The binder covered a patch of a DUF2249 domain-containing protein from Haloglomus, made up of a proline-rich loop, a second loop leading into a helix, and the exposed side of that helix. The binder itself was a helical minibinder of 66 residues. All structures and outcomes here were computed rather than measured, with each effect resting on a model's assessment of the predicted interface.

Target sequence: MSRARRLPEFEHAPTDRPRERLDHVEAGPPTPLKETLERLVELPDETVLVQFNDRAPQHLYPKLDDRGYEFETVTADDVAVTAIWK

Starting binder sequence: QSLAEYYRRKEPILLRILYRVARENGVDPASISEEERDAAMEAADGMSPAEFERWIRGEIREALRR

Folding the sequences together gives this model.
Amino acid sequence: MSRARRLPEFEHAPTDRPRERLDHVEAGPPTPLKETLERLVELPDETVLVQFNDRAPQHLYPKLDDRGYEFETVTADDVAVTAIWK
Amino acid sequence: QSLAEYYRRKEPILLRILYRVARENGVDPASISEEERDAAMEAADGMSPAEFERWIRGEIREALRR
Repeated sequence: MSRARRLPEFEHAPTDRPRERLDHVEAGPPTPLKETLERLVELPDETVLVQFNDRAPQHLYPKLDDRGYEFETVTADDVAVTAIWK
Repeated sequence: QSLAEYYRRKEPILLRILYRVARENGVDPASISEEERDAAMEAADGMSPAEFERWIRGEIREALRR
């Protein structure tokens, strides 16, 4: 698990649950989309997935919505950080 | 309106561009796999439709040169 990147302050994402980090900043398509969706299937429902990307993962959002996830992206310093939870 | 709904509406626009450019280059749109389509859509994150069209035209032409 990477610990190099600081977590931003999220406006809505839960702060009282376990977090799992997924760092895709240097990954190219289709890895960020594919691994994010696969990892979500594997994680316990209470765990918040925090995905790091080099841009807002716009294509991911409809797929998360279709699967019943809530999500929030905060972008800072050219890194988009997306929290995903149920 | 949520971000999910906004980008759900954007995807058909980008798909039309992908399929049009494919046809212009002799590539049957039916031959494009779901994985290839999803990769192209993910690569389009952060691009306007015009930027995506320029990019995908280059990608298809390069793939055909191989």

At the start, the binder's first helix lay along target Q58, Y61, P62, D65 and D66. Its second helix reached target P29, P30, P32 and L33, and the loop after it met target R55 to H59. Every mutation below was made in the binder.

Following D45Y, predicted binding to the target was reduced. Binder D45 had packed against target R55, P57 and Q58 and hydrogen-bonded to the backbone of R55, Q58 and H59. With tyrosine, the model could not place the binder reliably. A short carboxylate suits the free backbone NH groups at the start of a helix, and a bulky ring probably could not fill that role.

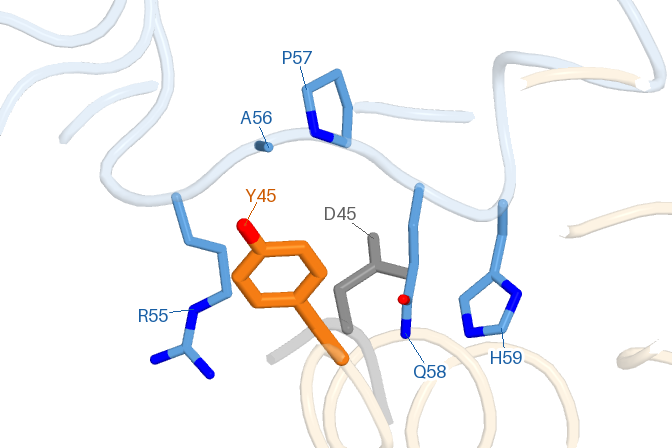
D45Y near target R55 to H59, with the old side chain gray, the new one orange and target residues blue. Dashes in these pictures mark polar contacts in a single prediction; the discussion ignores those that don't recur across predictions.

The pair A39E+E42G was predicted to outperform the starting design and was carried forward. Binder A39 had grazed target P29 and P30, while E39 found no lasting partner. Glycine at 42 gave up the glutamate's packing on the proline-rich region and its hydrogen bond to the backbone of target L33. Binder M41 loosened from target H59, but binder E35 gained a salt bridge to target K34. That bridge may have helped, though the contacts did not clearly explain the gain.

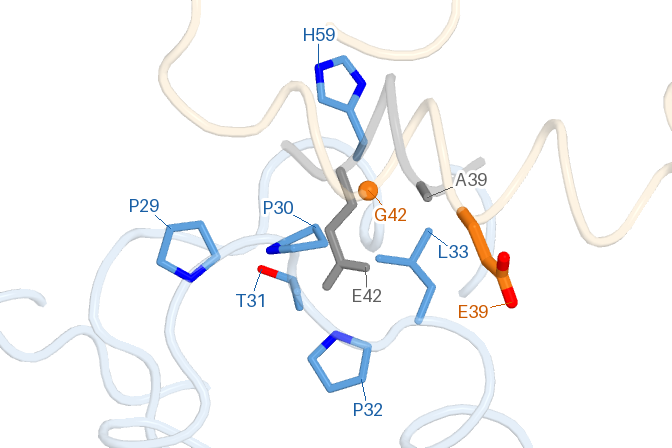
A39E+E42G beside target P29 to L33 and H59.

In the R8K+E11H+A43D variant, the binder's predicted hold was far weaker, and no reliable complex emerged. Binder R8 had formed salt bridges with target D65 and D66 and hydrogen-bonded to the backbone of P62, while binder E11 paired with target K63. Lysine keeps the charge but offers fewer hydrogen bonds, and histidine removes the acid. A43D also put a charge near target P30, so any of the three could have been responsible.

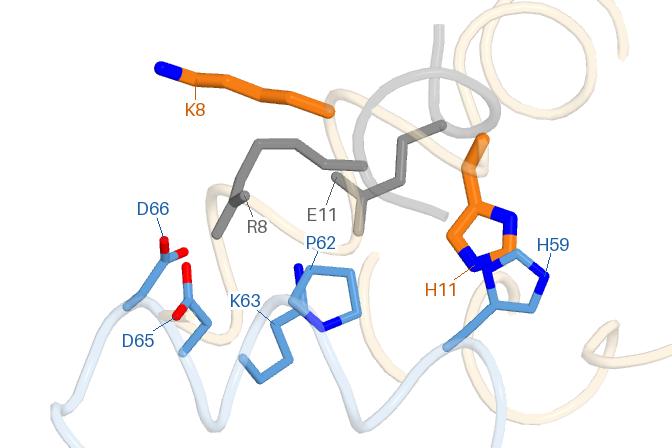
R8K+E11H overlaid on the earlier pose, near target H59, P62, K63, D65 and D66.

The expected effect of A4R+L14I on affinity was strongly detrimental. Binder A4 had sat against target Y61, D65 and F71, whereas binder L14 only brushed target H59. The variant had no dependable placement. Arginine may have been too large for the alanine's niche, although the branched isoleucine could also have disturbed the helix.

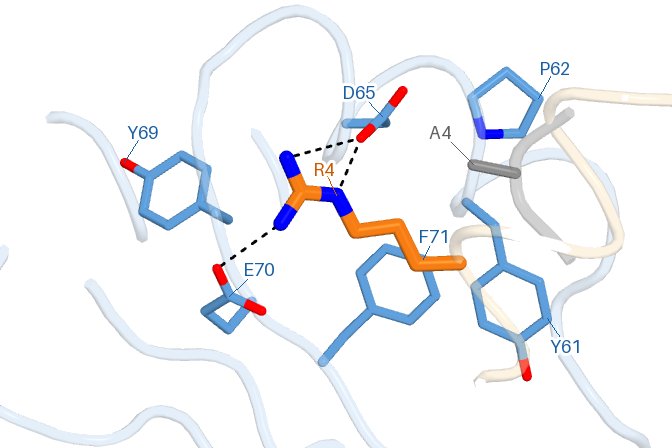
A4R among target Y61, P62, D65 and F71.

When L3D+Y7E+D45N was introduced, predicted binding was severely impaired and the binding arrangement became uncertain. Binder L3 and Y7 had both packed on target Y61, with Y7 also contacting Q58 and P62. Two acids were probably poor partners for that largely nonpolar surface. Asparagine at 45 kept the size of aspartate but removed the charge facing the target backbone.

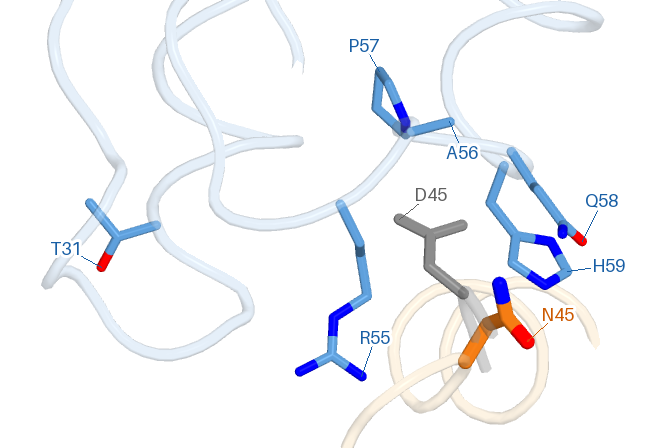
D45N near target T31 and R55 to H59.

Predicted affinity with L3P+M41L+G42E improved on the best design so far, and all three mutations were kept. Binder P3 still packed on target Y61, and L41 touched target H59 as lightly as methionine had. The restored E42 packed on target P29, P32, L33 and H59 and hydrogen-bonded to L33 and R55. Binder K10 gained a hydrogen bond to target Q58 and binder D45 one to H59, while binder Y7 lost its bond to Q58 and its packing on Y61. Refilling position 42 was a plausible contributor, but it was not tested alone.

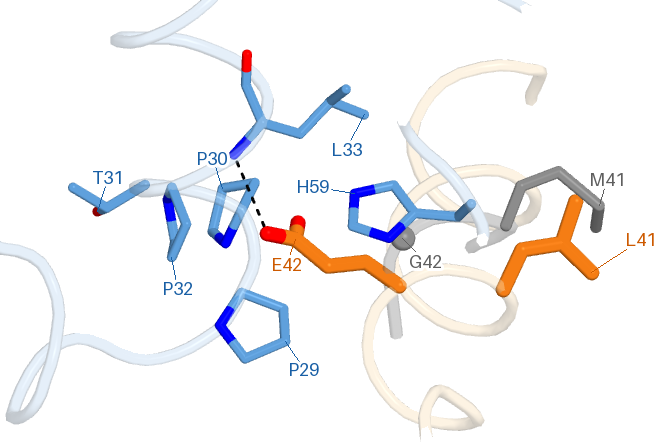
M41L+G42E beside target P29 to L33 and H59.

Following A4G+L41F+D45K, computed binding was sharply reduced, with no trustworthy pose. Glycine removed the methyl group that had rested on target Y61 and D65, and phenylalanine added bulk near target H59. Lysine put a positive charge where binder D45 had accepted hydrogen bonds from the target backbone, probably the harshest of the three changes.

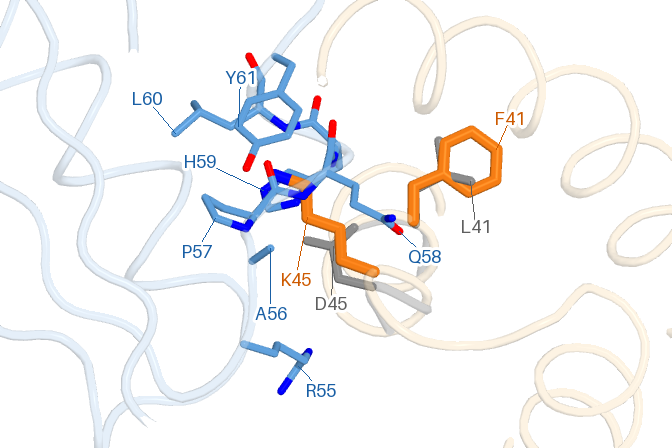
L41F+D45K overlaid on the earlier pose, near target R55 to Y61.

The pair Y7R+E39D was predicted to fall far short of the best design so far. Binder Y7 had packed on target Q58, H59 and P62, and binder E39 on target P29. The model could no longer settle on a complex. Losing the flat ring may have mattered most, though the shorter acid might also have fallen out of reach of P29.

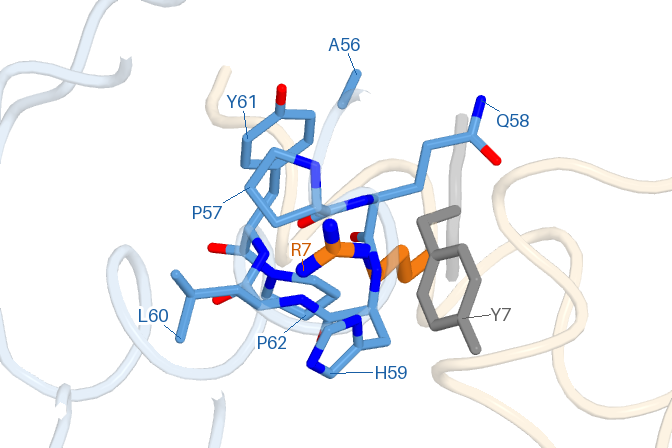
Y7R overlaid on the earlier pose, near target A56 to P62.

In the G46S variant, the modelled hold on the target was weaker. Binder G46 had lightly touched target R55 and Q58. Serine reached only R55, and binder K10 lost its hydrogen bond to Q58. Even a small side chain may have shifted this closely fitted loop.

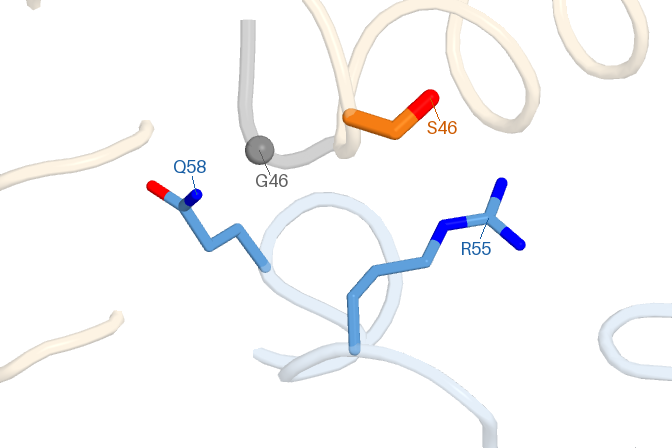
G46S beside target R55 and Q58.

The expected effect of A44G on affinity was detrimental. Neither residue made lasting contact with the target, but neighbouring binder D45 lost its backbone hydrogen bond to target R55. Any effect was probably indirect, through the shape of the end of the second helix.

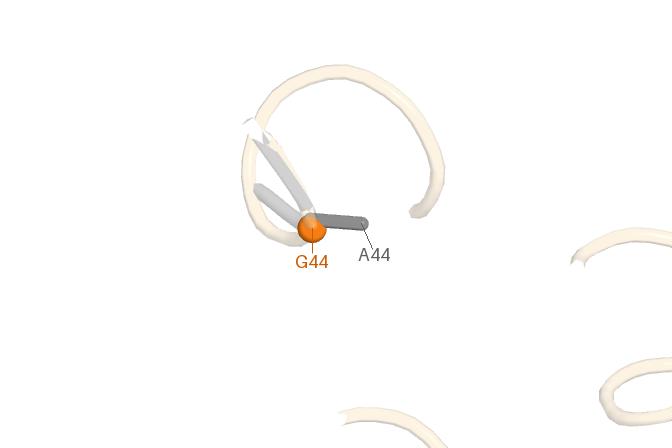
A44G, with no target residue close enough to be drawn.

When I56L was introduced, predicted binding improved, and the mutation was retained. This position, in the binder's third helix, stayed clear of the target in both forms. Contacts around target H59 were rearranged: binder Y7 gained a hydrogen bond and L41 gained packing, while E42 lost its packing and D45 lost one hydrogen bond there. Leucine may have subtly changed how the binder's helices sat together.

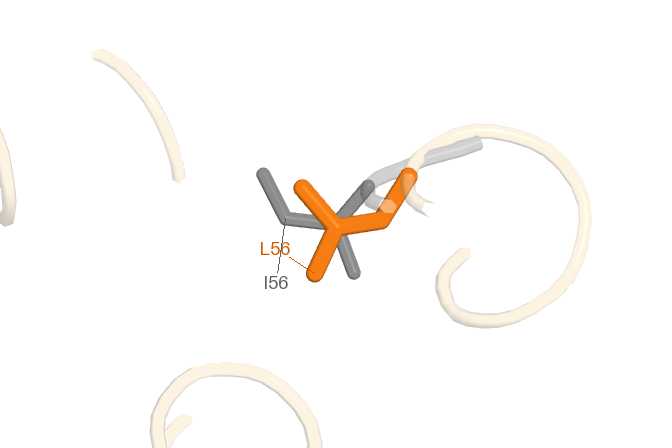
I56L, with no target residue close enough to be drawn.

Predicted affinity with E11R+A43F+D45P showed a steep decline, and the binder had no well-defined position. Binder E11 had lightly touched target H59, and binder A43 target P29 and R55, so the larger replacements may have crowded those spots. Proline at 45 had no side-chain acceptor for the backbone of target Q58 and H59.

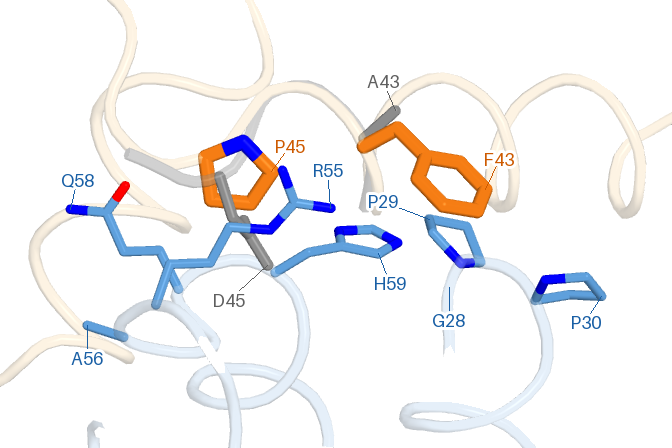
A43F+D45P overlaid on the earlier pose, near target P29, P30, R55, Q58 and H59.

Following P3I+A4W+D45A, predicted binding was greatly reduced, again without a credible complex. Binder P3 had packed on target Y61 and F71, and binder A4 on Y61 and D65. Tryptophan probably needed more room than that site offered, and alanine at 45 removed the carboxylate. Their separate effects could not be told apart.

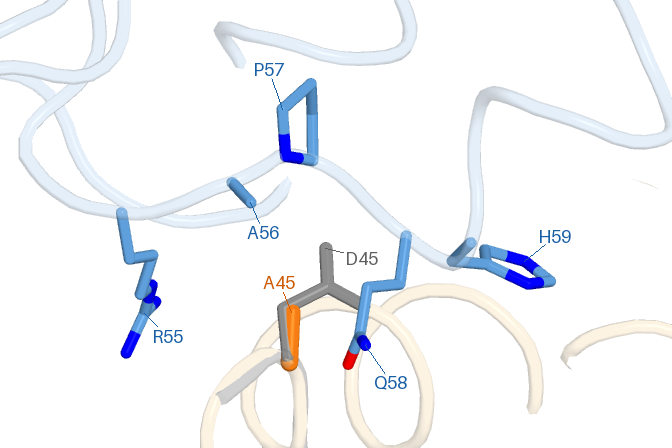
D45A overlaid on the earlier pose, near target R55 to H59.

The set P12R+R37A+A44G was predicted to outperform the best design so far and was carried forward. None of these positions held a steady target contact before or after. Packing on target Y61 passed from binder P3 and A4 to Y7, which lost its hydrogen bond to H59. Binder E11 gained packing on target H59, and binder E42 a backbone hydrogen bond to target R55. Removing a mid-helix proline may have regularized the first helix. A44G had been unfavourable alone in an earlier design, so it was either offset here or depended on its context.

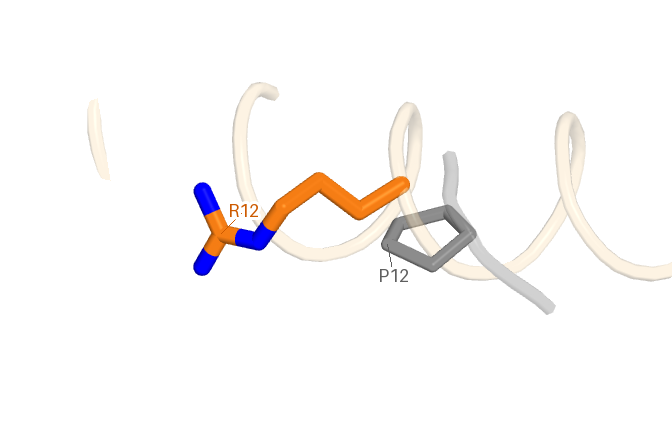
P12R, with no target residue close enough to be drawn.

In the G58A variant, the predicted hold was weaker. This binder position, in the third helix, had no persistent target contact with either residue. Binder R8 actually gained a hydrogen bond to the backbone of target P62 and packing on D65, so the contacts did not account for the decline.

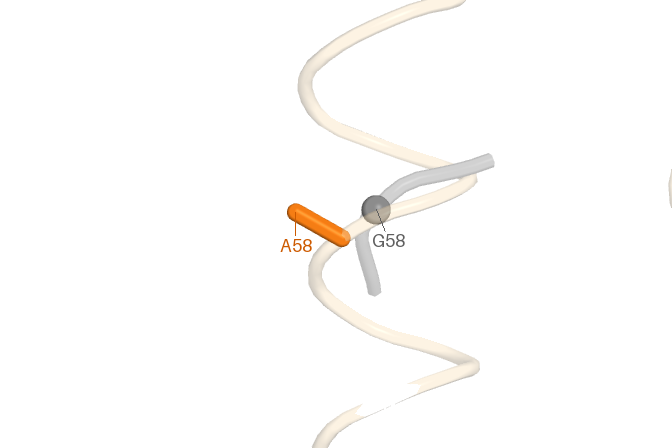
G58A, with no target residue close enough to be drawn.

The expected effect of Q1E+Y6V+G58A on affinity was strongly detrimental, and the model found no convincing arrangement. None of the three original residues had been in steady contact with the target. The decline exceeded that of G58A alone, perhaps because valine supports a helix poorly or because the tyrosine had braced the binder's fold.

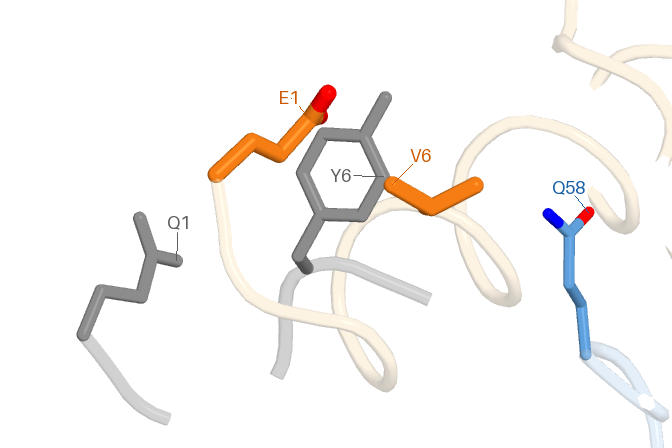
Q1E+Y6V overlaid on the earlier pose, near target Q58.

When G46S+G58A was introduced, predicted binding was impaired. Binder S46 kept the glycine's backbone hydrogen bond to target Q58 and added packing on R55, while binder R8 gained packing on target D65. The added contacts did not explain the result, but it agreed with each mutation's earlier decline on its own.

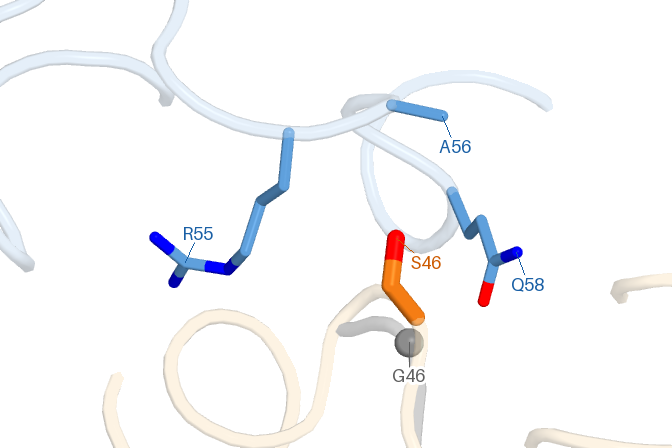
G46S beside target R55, A56 and Q58.

The best design overall was the one reached with P12R+R37A+A44G. It differed from the start by L3P+P12R+R37A+A39E+M41L+A44G+I56L, with position 42 back at glutamate. It was predicted to bind far better than the starting design, with a confidently modelled interface.

Final binder sequence: QSPAEYYRRKERILLRILYRVARENGVDPASISEEEADEALEAGDGMSPAEFERWLRGEIREALRR

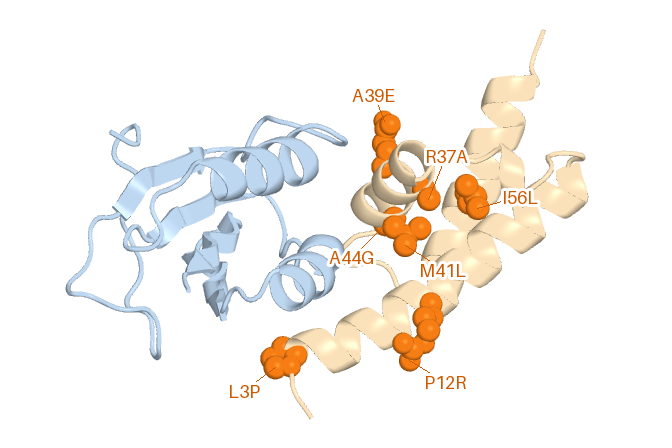
The final complex, with the target pale blue, the binder pale orange and side chains that differ from the start as orange spheres.

For this target, the predictions favored an aspartate at binder 45 to meet the backbone of target Q58 and H59, followed by glycine at 46. Every design that replaced D45 fared worse, although only tyrosine was tested alone. On the first helix they favored alanine at 4 against target D65 and F71, an aromatic ring at 7 over Q58, Y61 and P62, and arginine at 8 for D65 and D66, with that evidence coming from combined mutations. Binder K10 supplied a hydrogen bond to target Q58.

On the second helix, the preferred design used glutamates at 39 and 42 against target P29, P30, P32 and L33, though glycine at 42 had been tolerated. Binder D38 paired with target H59 and K63, and binder L41 and E11 packed on H59. Away from the interface, the predictions favored leucine at 56 and glycine at 58. They argued against bulk at 4, charge at 7, serine at 46 and any loss of the carboxylate at 45.